# Shaping a nanobody against VapC

Ribonuclease VapC is a bacterial RNA-cutting enzyme. The site of interest is a mostly helical surface where hydrophobic side chains lie among polar and charged ones.

Target sequence: MSEVVLDASALLAVFNGEPGSDRVIEALPEAVISAVNLAEVATKLQERGMPDDRIRANIEALELTVIPLEMGLAIDTGLLRAATRSAGLSLGDRACLALAGSLGATAVTTDRAWQDLDIGIAIELAR

Starting nanobody: DVQLVESGGGLVQPGGSLRLSCAASESIDRFAMMAWYRQGPGEQRELVAVITVEDKTFYADSVKGRFTISRDNAKNMVYLLMSNLRPEDTAVYYCNRNGREPWGQGTQVTVSS

Predicted structure:
Amino acid sequence: MSEVVLDASALLAVFNGEPGSDRVIEALPEAVISAVNLAEVATKLQERGMPDDRIRANIEALELTVIPLEMGLAIDTGLLRAATRSAGLSLGDRACLALAGSLGATAVTTDRAWQDLDIGIAIELAR
Amino acid sequence: DVQLVESGGGLVQPGGSLRLSCAASESIDRFAMMAWYRQGPGEQRELVAVITVEDKTFYADSVKGRFTISRDNAKNMVYLLMSNLRPEDTAVYYCNRNGREPWGQGTQVTVSS
């Protein structure tokens, strides 16, 4: 398991001290994240009261590889809606999955709703 | 790059306690987190404890309730207080900024009667 893609919930687990954070922390040196999911993380940190300059500094200190949502990934993100409808995945969740599919990587999430998806993308529940 | 020096290891009996220290060459609050890892004989290095820049802490299940990570930003120090030590805690302990190169020399903890 060499490369992983983190969804927003996985990265937030680290900041929030939630179960599964140890798995995410182990993966950080080799993890990638979609720019869409990073935006979600920044939003959630702000909603919890972290000052903007601290949010920026904390995110930068993670030294993550951030992948932009270019046209191909954007289309793939949209097209995942049908296969993920029953799990209720957001646009950001589908961006994470599309990126994982494009890289042949495992998507890491804390959201149990992803566990039963049968979409040809490897998914790991960080717990 | 930041340099990290671990110390405080030693030989203790089961049930004993040790406090490990990690001295950093730079301000540790510039990193998202600091962590302790350990590597037992013939084993891979495993994560033991983490403290974030916001003072959230996480522990491996095997040490939860027995180990406490803390930090002192003024001294650029990270600590691991280990209590109720068991033989399976025997390992070289490393402090690190999250599994990233470079690693220090580590400090040996040996738990045996």
């Amino acid at each position: 398991m060499s490369e992983v893609v983190l969804d927003a919930s996985a990265l937030l687990a680290v900041f929030n001290g939630e179960p599964g954070s140890d798995r995410v922390i182990e993966a950080l040196p080799e993890a990638v994240i979609s720019a869409v999911n990073l935006a979600e993380v920044a939003t959630k940190l702000q909603e919890r009261g972290m000052p903007d300059d601290r949010i920026r500094a904390n995110i930068e200190a993670l030294e993550l590889t951030v992948i932009p949502l270019e046209m191909g990934l954007a289309i793939d993100t949209g097209l995942l809606r049908a296969a993920t409808r029953s799990a209720g995945l957001s646009l950001g969740d589908r961006a994470c999955l599309a990126l994982a599919g494009s890289l042949g990587a495992t998507a890491v999430t804390t959201d149990r709703a992803w566990q039963d998806l049968d979409i040809g993308i490897a998914i790991e529940l960080a717990r | 790059d930041v340099q990290l020096v671990e110390s405080g290891g030693g030989l203790v009996q089961p049930g004993g306690s040790l406090r490990l220290s990690c001295a950093a060459s730079e301000s540790i609050d510039r990193f998202a987190m600091m962590a302790w890892y350990r590597q037992g004989p013939g084993e891979q290095r495993e994560l033991v404890a983490v403290i974030t820049v916001e003072d959230k802490t996480f522990y491996a299940d095997s040490v939860k309730g027995r180990f406490t990570i803390s930090r002192d930003n003024a001294k650029n120090m990270v600590y691991l207080l280990m209590s109720n030590l068991r033989p399976e805690d025997t390992a070289v302990y490393y402090c690190n900024r999250n599994g990233r190169e470079p690693w220090g020399q580590g400090t040996q903890v040996t738990v045996s009667s």

Residues are numbered sequentially along each chain, without an antibody numbering scheme. All structures and outcomes here come from comparing computer predictions, and none is measured. Each round is judged against the baseline, the best design so far. At first that is the starting nanobody, which the model cannot place reliably on VapC.

## Round 1: R30->N

R30->N, in CDR1, is predicted to impair binding. It trades a long, positive side chain for a short, neutral one. Neither version docks convincingly, so contacts cannot explain the drop.

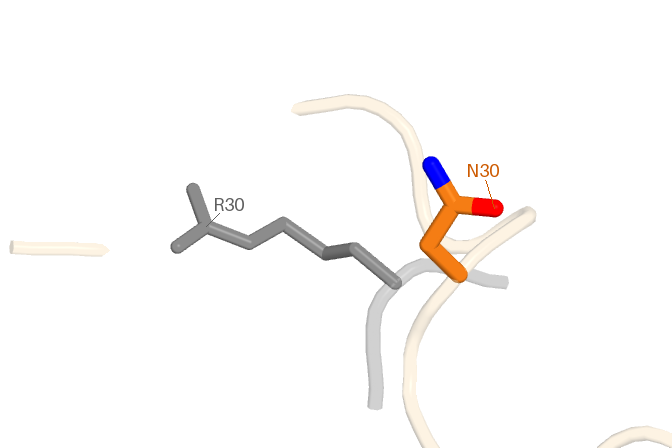
R30->N with the old binder overlaid on the new pose, the old side chain gray and the new one orange; target residues, blue in these close-ups, are too distant to appear. Each close-up shows one of several predicted models, with close polar atoms joined by dashes; the text goes by what most predictions agree on, which may be fewer bonds.

## Round 2: R97->P/N98->L

With R97->P/N98->L in CDR3, predicted binding is weaker. The pair removes polar side chains and stiffens the backbone, but the pose stays uncertain and neither replacement can be singled out.

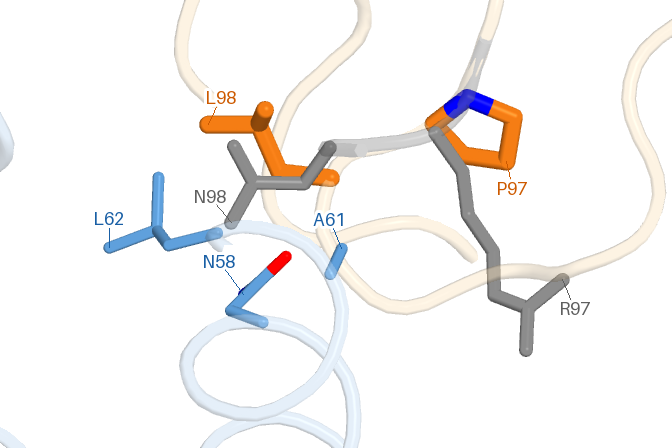
R97->P/N98->L near target N58, A61 and L62, with the old binder overlaid on the new pose.

## Round 3: G99->V

G99->V leaves predicted binding about the same. A branched side chain at this flexible CDR3 position does not settle the pose, and the starting design remains the baseline.

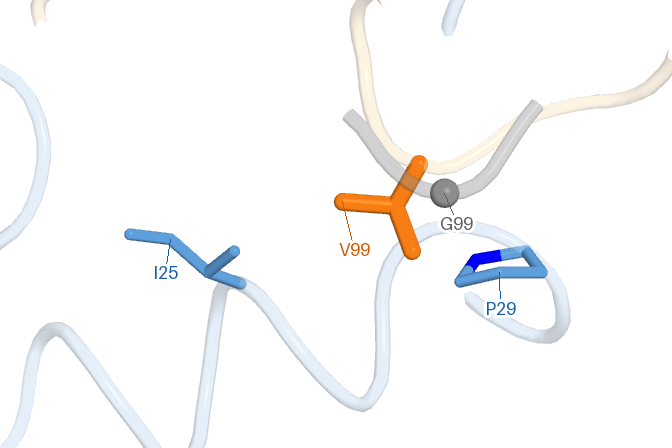
G99->V near target I25 and P29.

## Round 4: R100->H

The R100->H variant is expected to be a weaker binder. Histidine gives this CDR3 position less reach and little charge, though there is still no trustworthy interface to inspect.

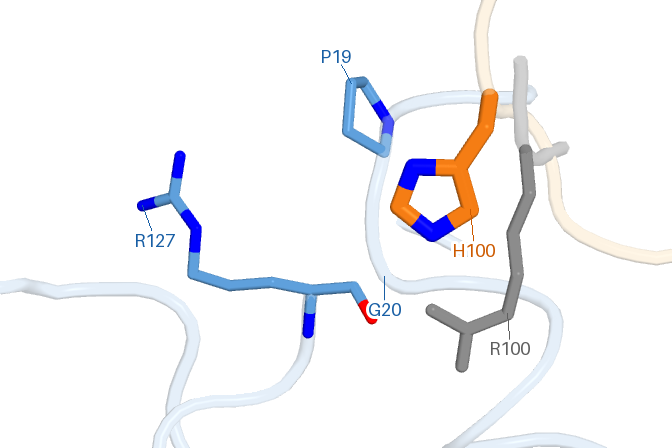
R100->H near target P19, G20 and R127, with the old binder overlaid on the new pose.

## Round 5: F58->I

F58->I, in CDR2, is predicted to improve binding. A well-defined pose now emerges, with the binder's I58 resting against the target's G17, S21 and D22. Isoleucine may fit this stretch more easily than a broad aromatic ring, although F58 has no reliable contacts to compare. This becomes the baseline.

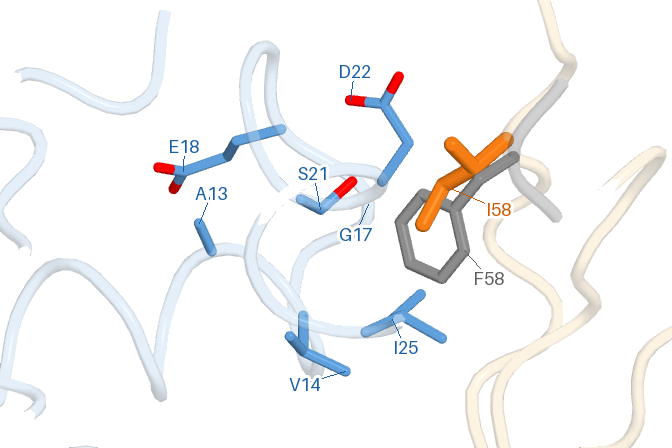
F58->I among target residues including G17, S21 and D22.

## Round 6: R100->S

R100->S is predicted to bind worse. In the baseline, the binder's R100 forms a salt bridge with target E63, lies against P29 and E63, and hydrogen-bonds to the backbone of L28, L62 and E63. With serine, the pose becomes uncertain again, probably because it has neither the length nor the charge for this job.

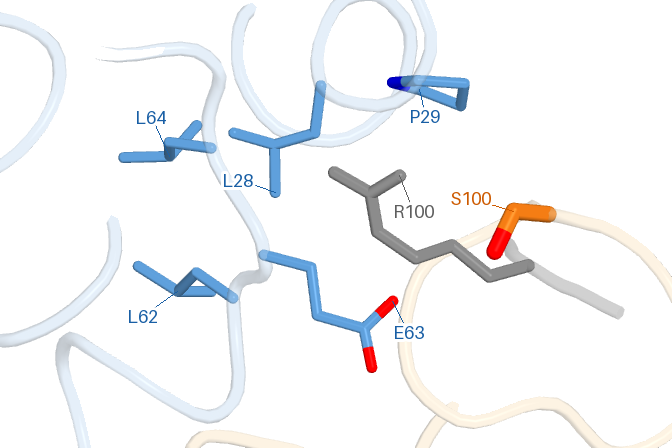
R100->S near target L28, P29, L62 and E63.

## Round 7: R30->N/R100->K

R30->N/R100->K is expected to be a much stronger binder. Where the binder's R30 only grazed target A61, N30 sits against A57 and uses its backbone to hydrogen-bond with N58. The rest of CDR1 engages too: the backbones of D29 and A32 bond to target N58, and F31 meets target A61.

The binder's K100 keeps the contact with target P29 and the bond to E63's backbone, but gives up the salt bridge. Binder M33 also leaves target L28, and binder I58 leaves target D22.

The gain seems to lie in CDR1, though this round alone cannot separate the replacements. R30->N was unfavorable in round 1, so its effect apparently depends on the rest of the binder. Both replacements join the baseline.

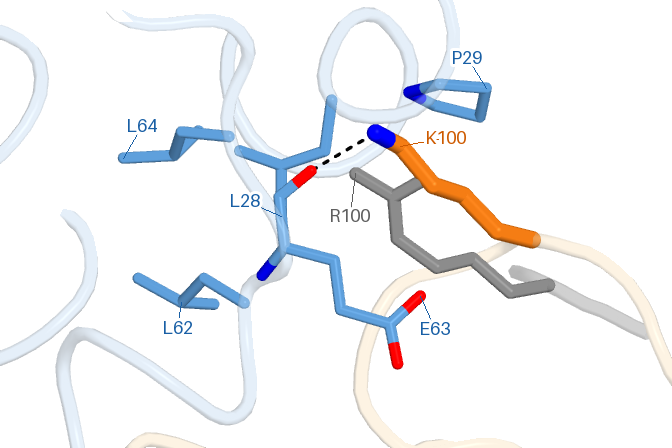
R100->K near target L28, P29, L62 and E63.

## Round 8: D29->P

D29->P is predicted to impair binding severely. The binder's D29 hydrogen-bonds through its backbone to target N58, while the proline variant has no dependable pose. Proline restricts the backbone and lacks an amide hydrogen, either of which could upset CDR1.

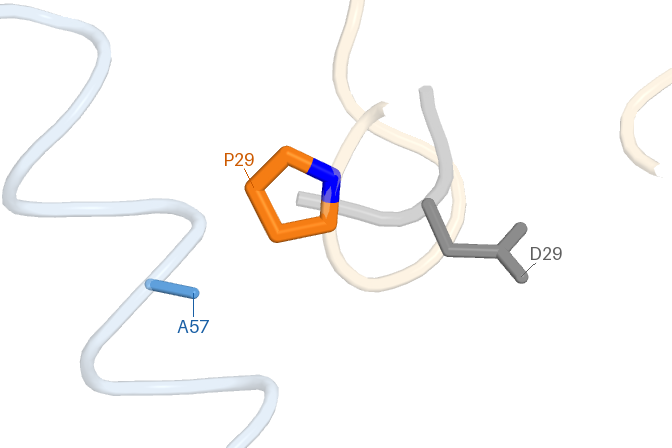
D29->P near target A57, with the variant overlaid on the earlier pose.

## Round 9: D29->S

For D29->S, predicted binding is weaker. Serine preserves the backbone bond to target N58, so the contacts do not explain the loss. One possibility is that aspartate's negative charge suits the target's nearby R54.

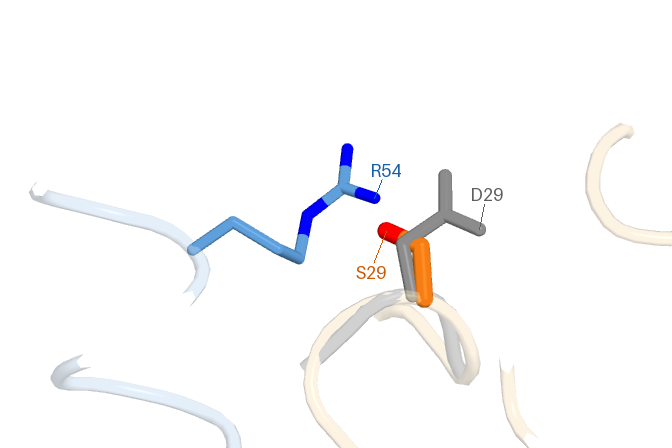
D29->S near target R54.

## Round 10: N98->R

N98->R is predicted to bind far worse. The binder's N98 touches target L62 and hydrogen-bonds to E63 and the backbone of A61. Arginine might seem a natural partner for the acidic E63, yet the model can no longer place the binder with confidence. This spot may need a compact polar group.

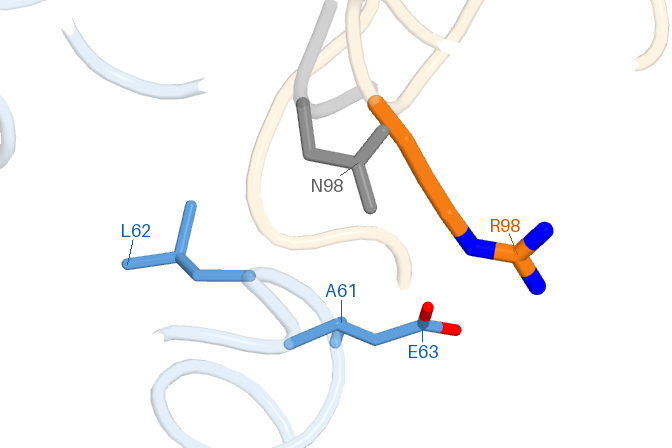
N98->R near target A61, L62 and E63.

## Round 11: F31->T

F31->T is expected to give a much weaker binder. The CDR1 phenylalanine covers target A61, whereas threonine only brushes A61 and N58. Binder R97 picks up a contact with A61, but that appears to be a poor substitute for a large hydrophobic ring.

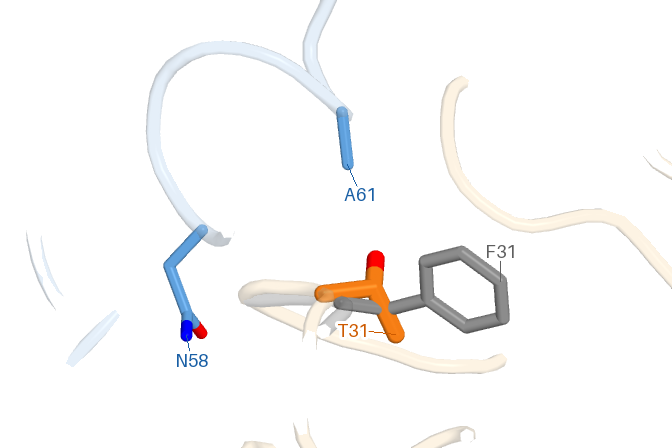
F31->T near target N58 and A61.

## Round 12: K100->H

With K100->H, predicted binding is much weaker. Lysine reaches past target P29 to the backbone of E63, while histidine leaves the pose unresolved. Together with rounds 4 and 6, this suggests that binder position 100 needs a long, positive side chain.

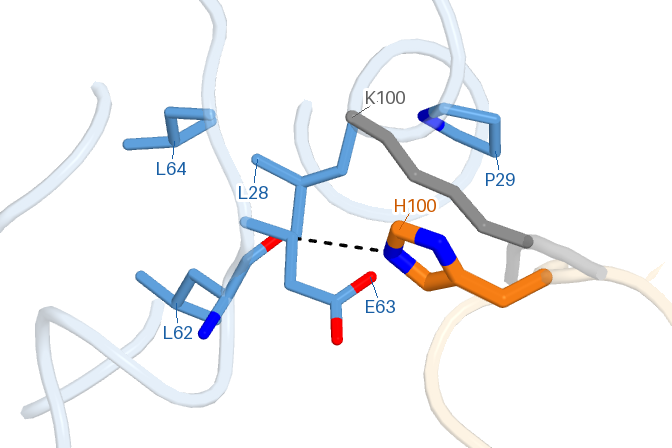
K100->H near target L28, P29, L62 and E63.

## Round 13: N30->R

N30->R is predicted to impair binding sharply. The restored arginine merely skims target A61, losing asparagine's contact with A57 and its backbone bonds to N58. Because the binder's K100 stays in place, this isolates N30 as important to the gain in round 7. The smaller residue probably lets CDR1 lie close to the target helix.

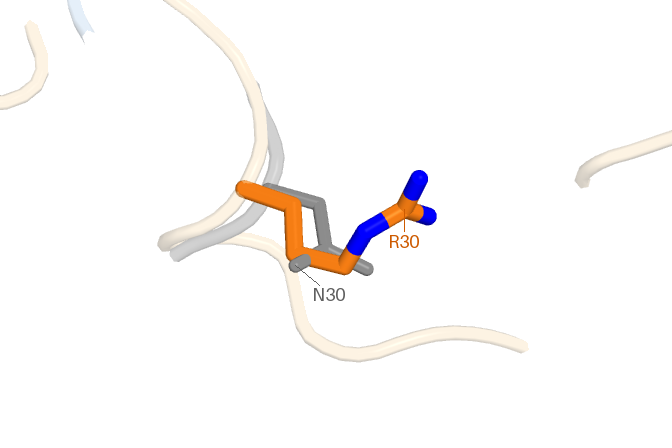
N30->R with the old binder overlaid on the new pose and no target residue close enough to draw.

## Round 14: A32->Q

The A32->Q variant is predicted to bind much worse. The binder's A32 nestles against target F15 and L62 while its backbone bonds to N58. Glutamine yields no reliable pose, likely because it is too large and polar for this hydrophobic spot.

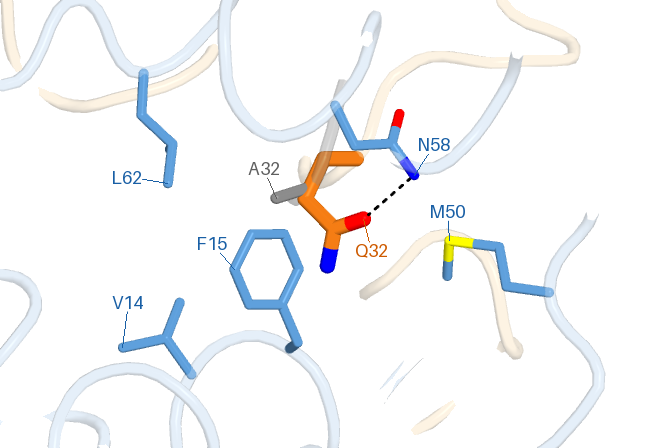
A32->Q among target residues including F15, N58 and L62.

## Round 15: A32->K

A32->K is also expected to be a far weaker binder. Again the pose dissolves into uncertainty. Lysine would put both bulk and charge where alanine's methyl group meets target F15 and L62, which supports the idea of a tight, nonpolar space.

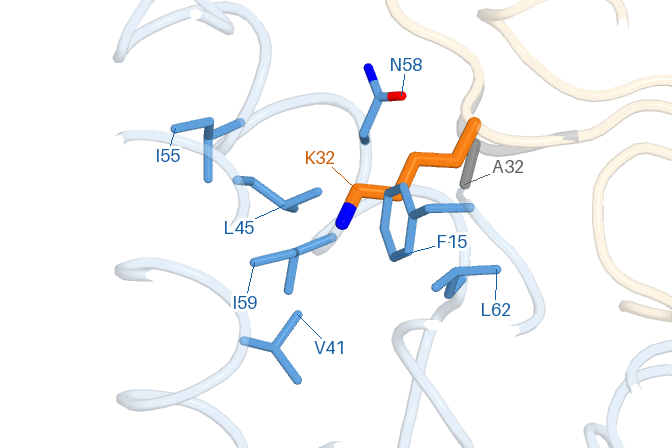
A32->K near target F15, L45, N58 and L62, with the variant overlaid on the earlier pose.

## Round 16: E54->F

E54->F, in CDR2, is predicted to improve binding. Glutamate makes only glancing contact with target F15, R48 and M50. Phenylalanine presses against all of them and L45 as well, and the neighboring binder residue V53 now meets target M50.

Despite the positive R48, this patch seems to reward hydrophobic cover more than an opposite charge. The binder's N30 loses a bond to target N58 but keeps its backbone-to-backbone link, and binder K56 moves off target G17. F54 is carried into the baseline.

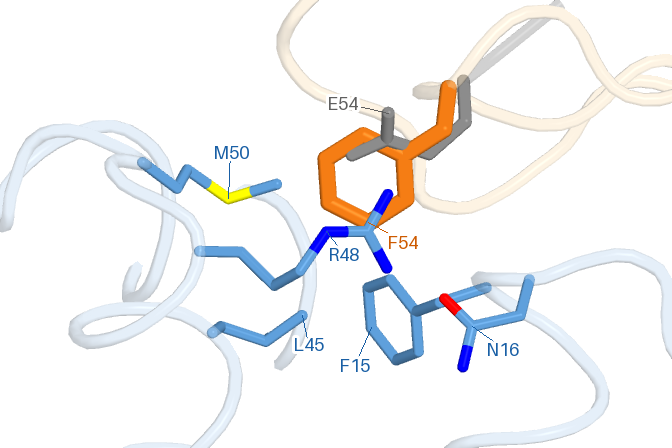
E54->F near target F15, L45, R48 and M50.

## Round 17: F31->H/K100->L

Predicted binding is far weaker with F31->H/K100->L. The binder's H31 hardly reaches target A61 and N58. L100 touches target E63 but cannot make lysine's hydrogen bond, and it loses P29.

Binder M33 gains target V14, but N30 loses its backbone link to target N58, and N98 its bond to target A61. Both positions were sensitive in earlier rounds, so either replacement could be responsible.

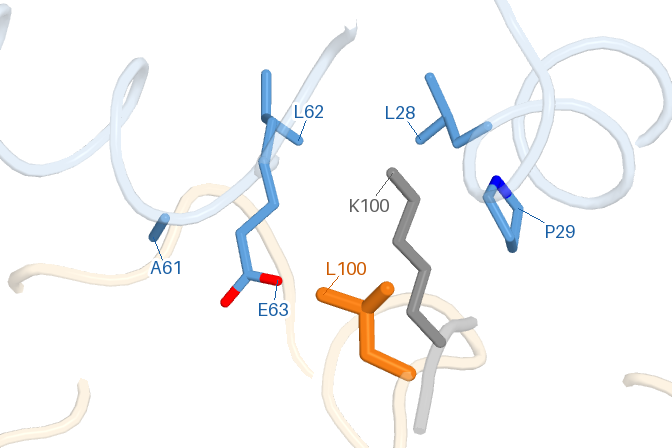
K100->L near target P29, L62 and E63.

## Round 18: V53->L

V53->L is predicted to bind much worse. Valine touches target M50, and leucine extends to F15 and N58 as well. Other contacts appear: binder N30 with target R54, A32 with target N58, and M33 with target L28.

However, the binder's D29 leaves target R54, and both D29 and N30 lose their backbone bonds to N58. The larger CDR2 side chain seems to nudge CDR1 out of position, a cost the added contacts do not repay.

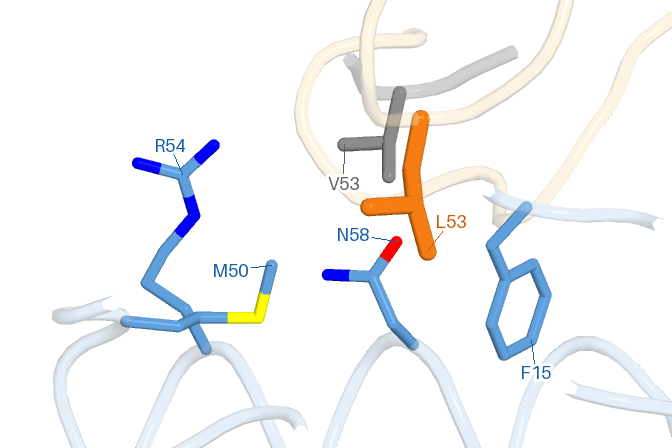
V53->L near target F15, M50, R54 and N58.

## Round 19: V53->L/N98->F

V53->L/N98->F is expected to be a much weaker binder. The binder's L53 now lies against target F15 and N58 instead of M50. F98 touches target A61 and L62 but lacks asparagine's hydrogen bond to the A61 backbone.

CDR1 loses the same contacts as in round 18. Since V53->L is already very costly alone, the effect of N98->F is unclear.

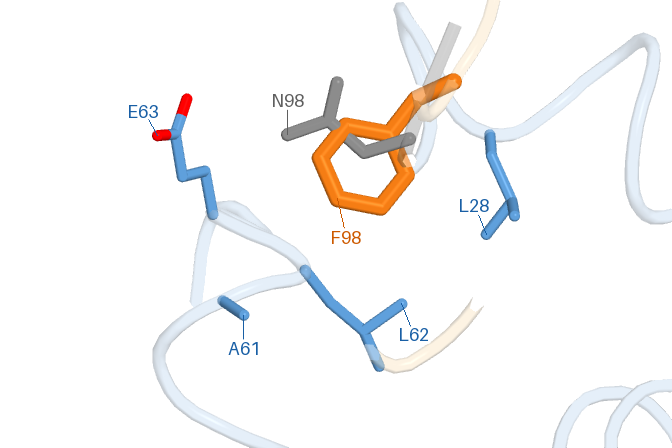
N98->F near target L28, A61, L62 and E63.

## What VapC wants from a binder

The best design is the one from round 16, carrying R30->N/E54->F/F58->I/R100->K. It has a confidently modelled interface and is predicted to bind far better than the starting nanobody.

Final sequence: DVQLVESGGGLVQPGGSLRLSCAASESIDNFAMMAWYRQGPGEQRELVAVITVFDKTIYADSVKGRFTISRDNAKNMVYLLMSNLRPEDTAVYYCNRNGKEPWGQGTQVTVSS

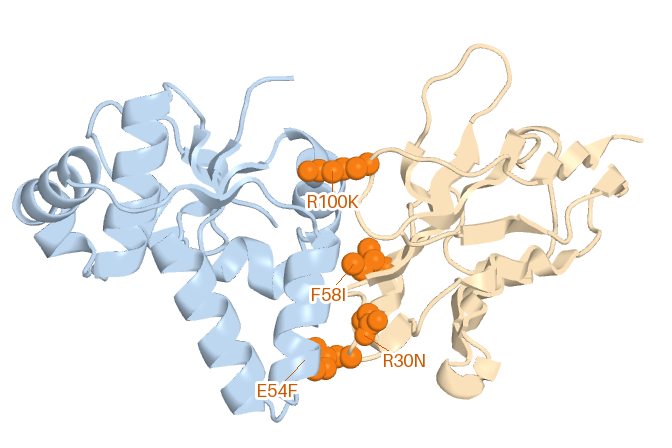
The final complex, with the target pale blue, the binder pale orange and the replaced side chains as orange spheres.

The predictions favor a CDR1 whose backbone hydrogen-bonds to target N58 from binder positions 29, 30 and 32. They prefer aspartate at 29 beside target R54, a compact asparagine at 30, a hydrophobic ring at 31 over target A61, and a tiny alanine at 32 against target F15 and L62.

In CDR2, they favor a modest valine at 53, phenylalanine at 54 on the target's F15, L45, R48 and M50 patch, and isoleucine at 58 beside target G17. In CDR3, they favor a small polar residue at 98 and a long, positive one at 100, bonding to the target backbone at A61 and E63 respectively. Binder R97 adds a salt bridge to target E63, while M33, L47 and V50 gather around target I25, though none of these is tested alone.

The predictions argue against proline at binder position 29, extra bulk at 30, 32, 53 or 98, smaller polar residues at 31, and short or uncharged ones at 100. Above all, they disfavor adding contacts at the expense of CDR1's hold on target N58.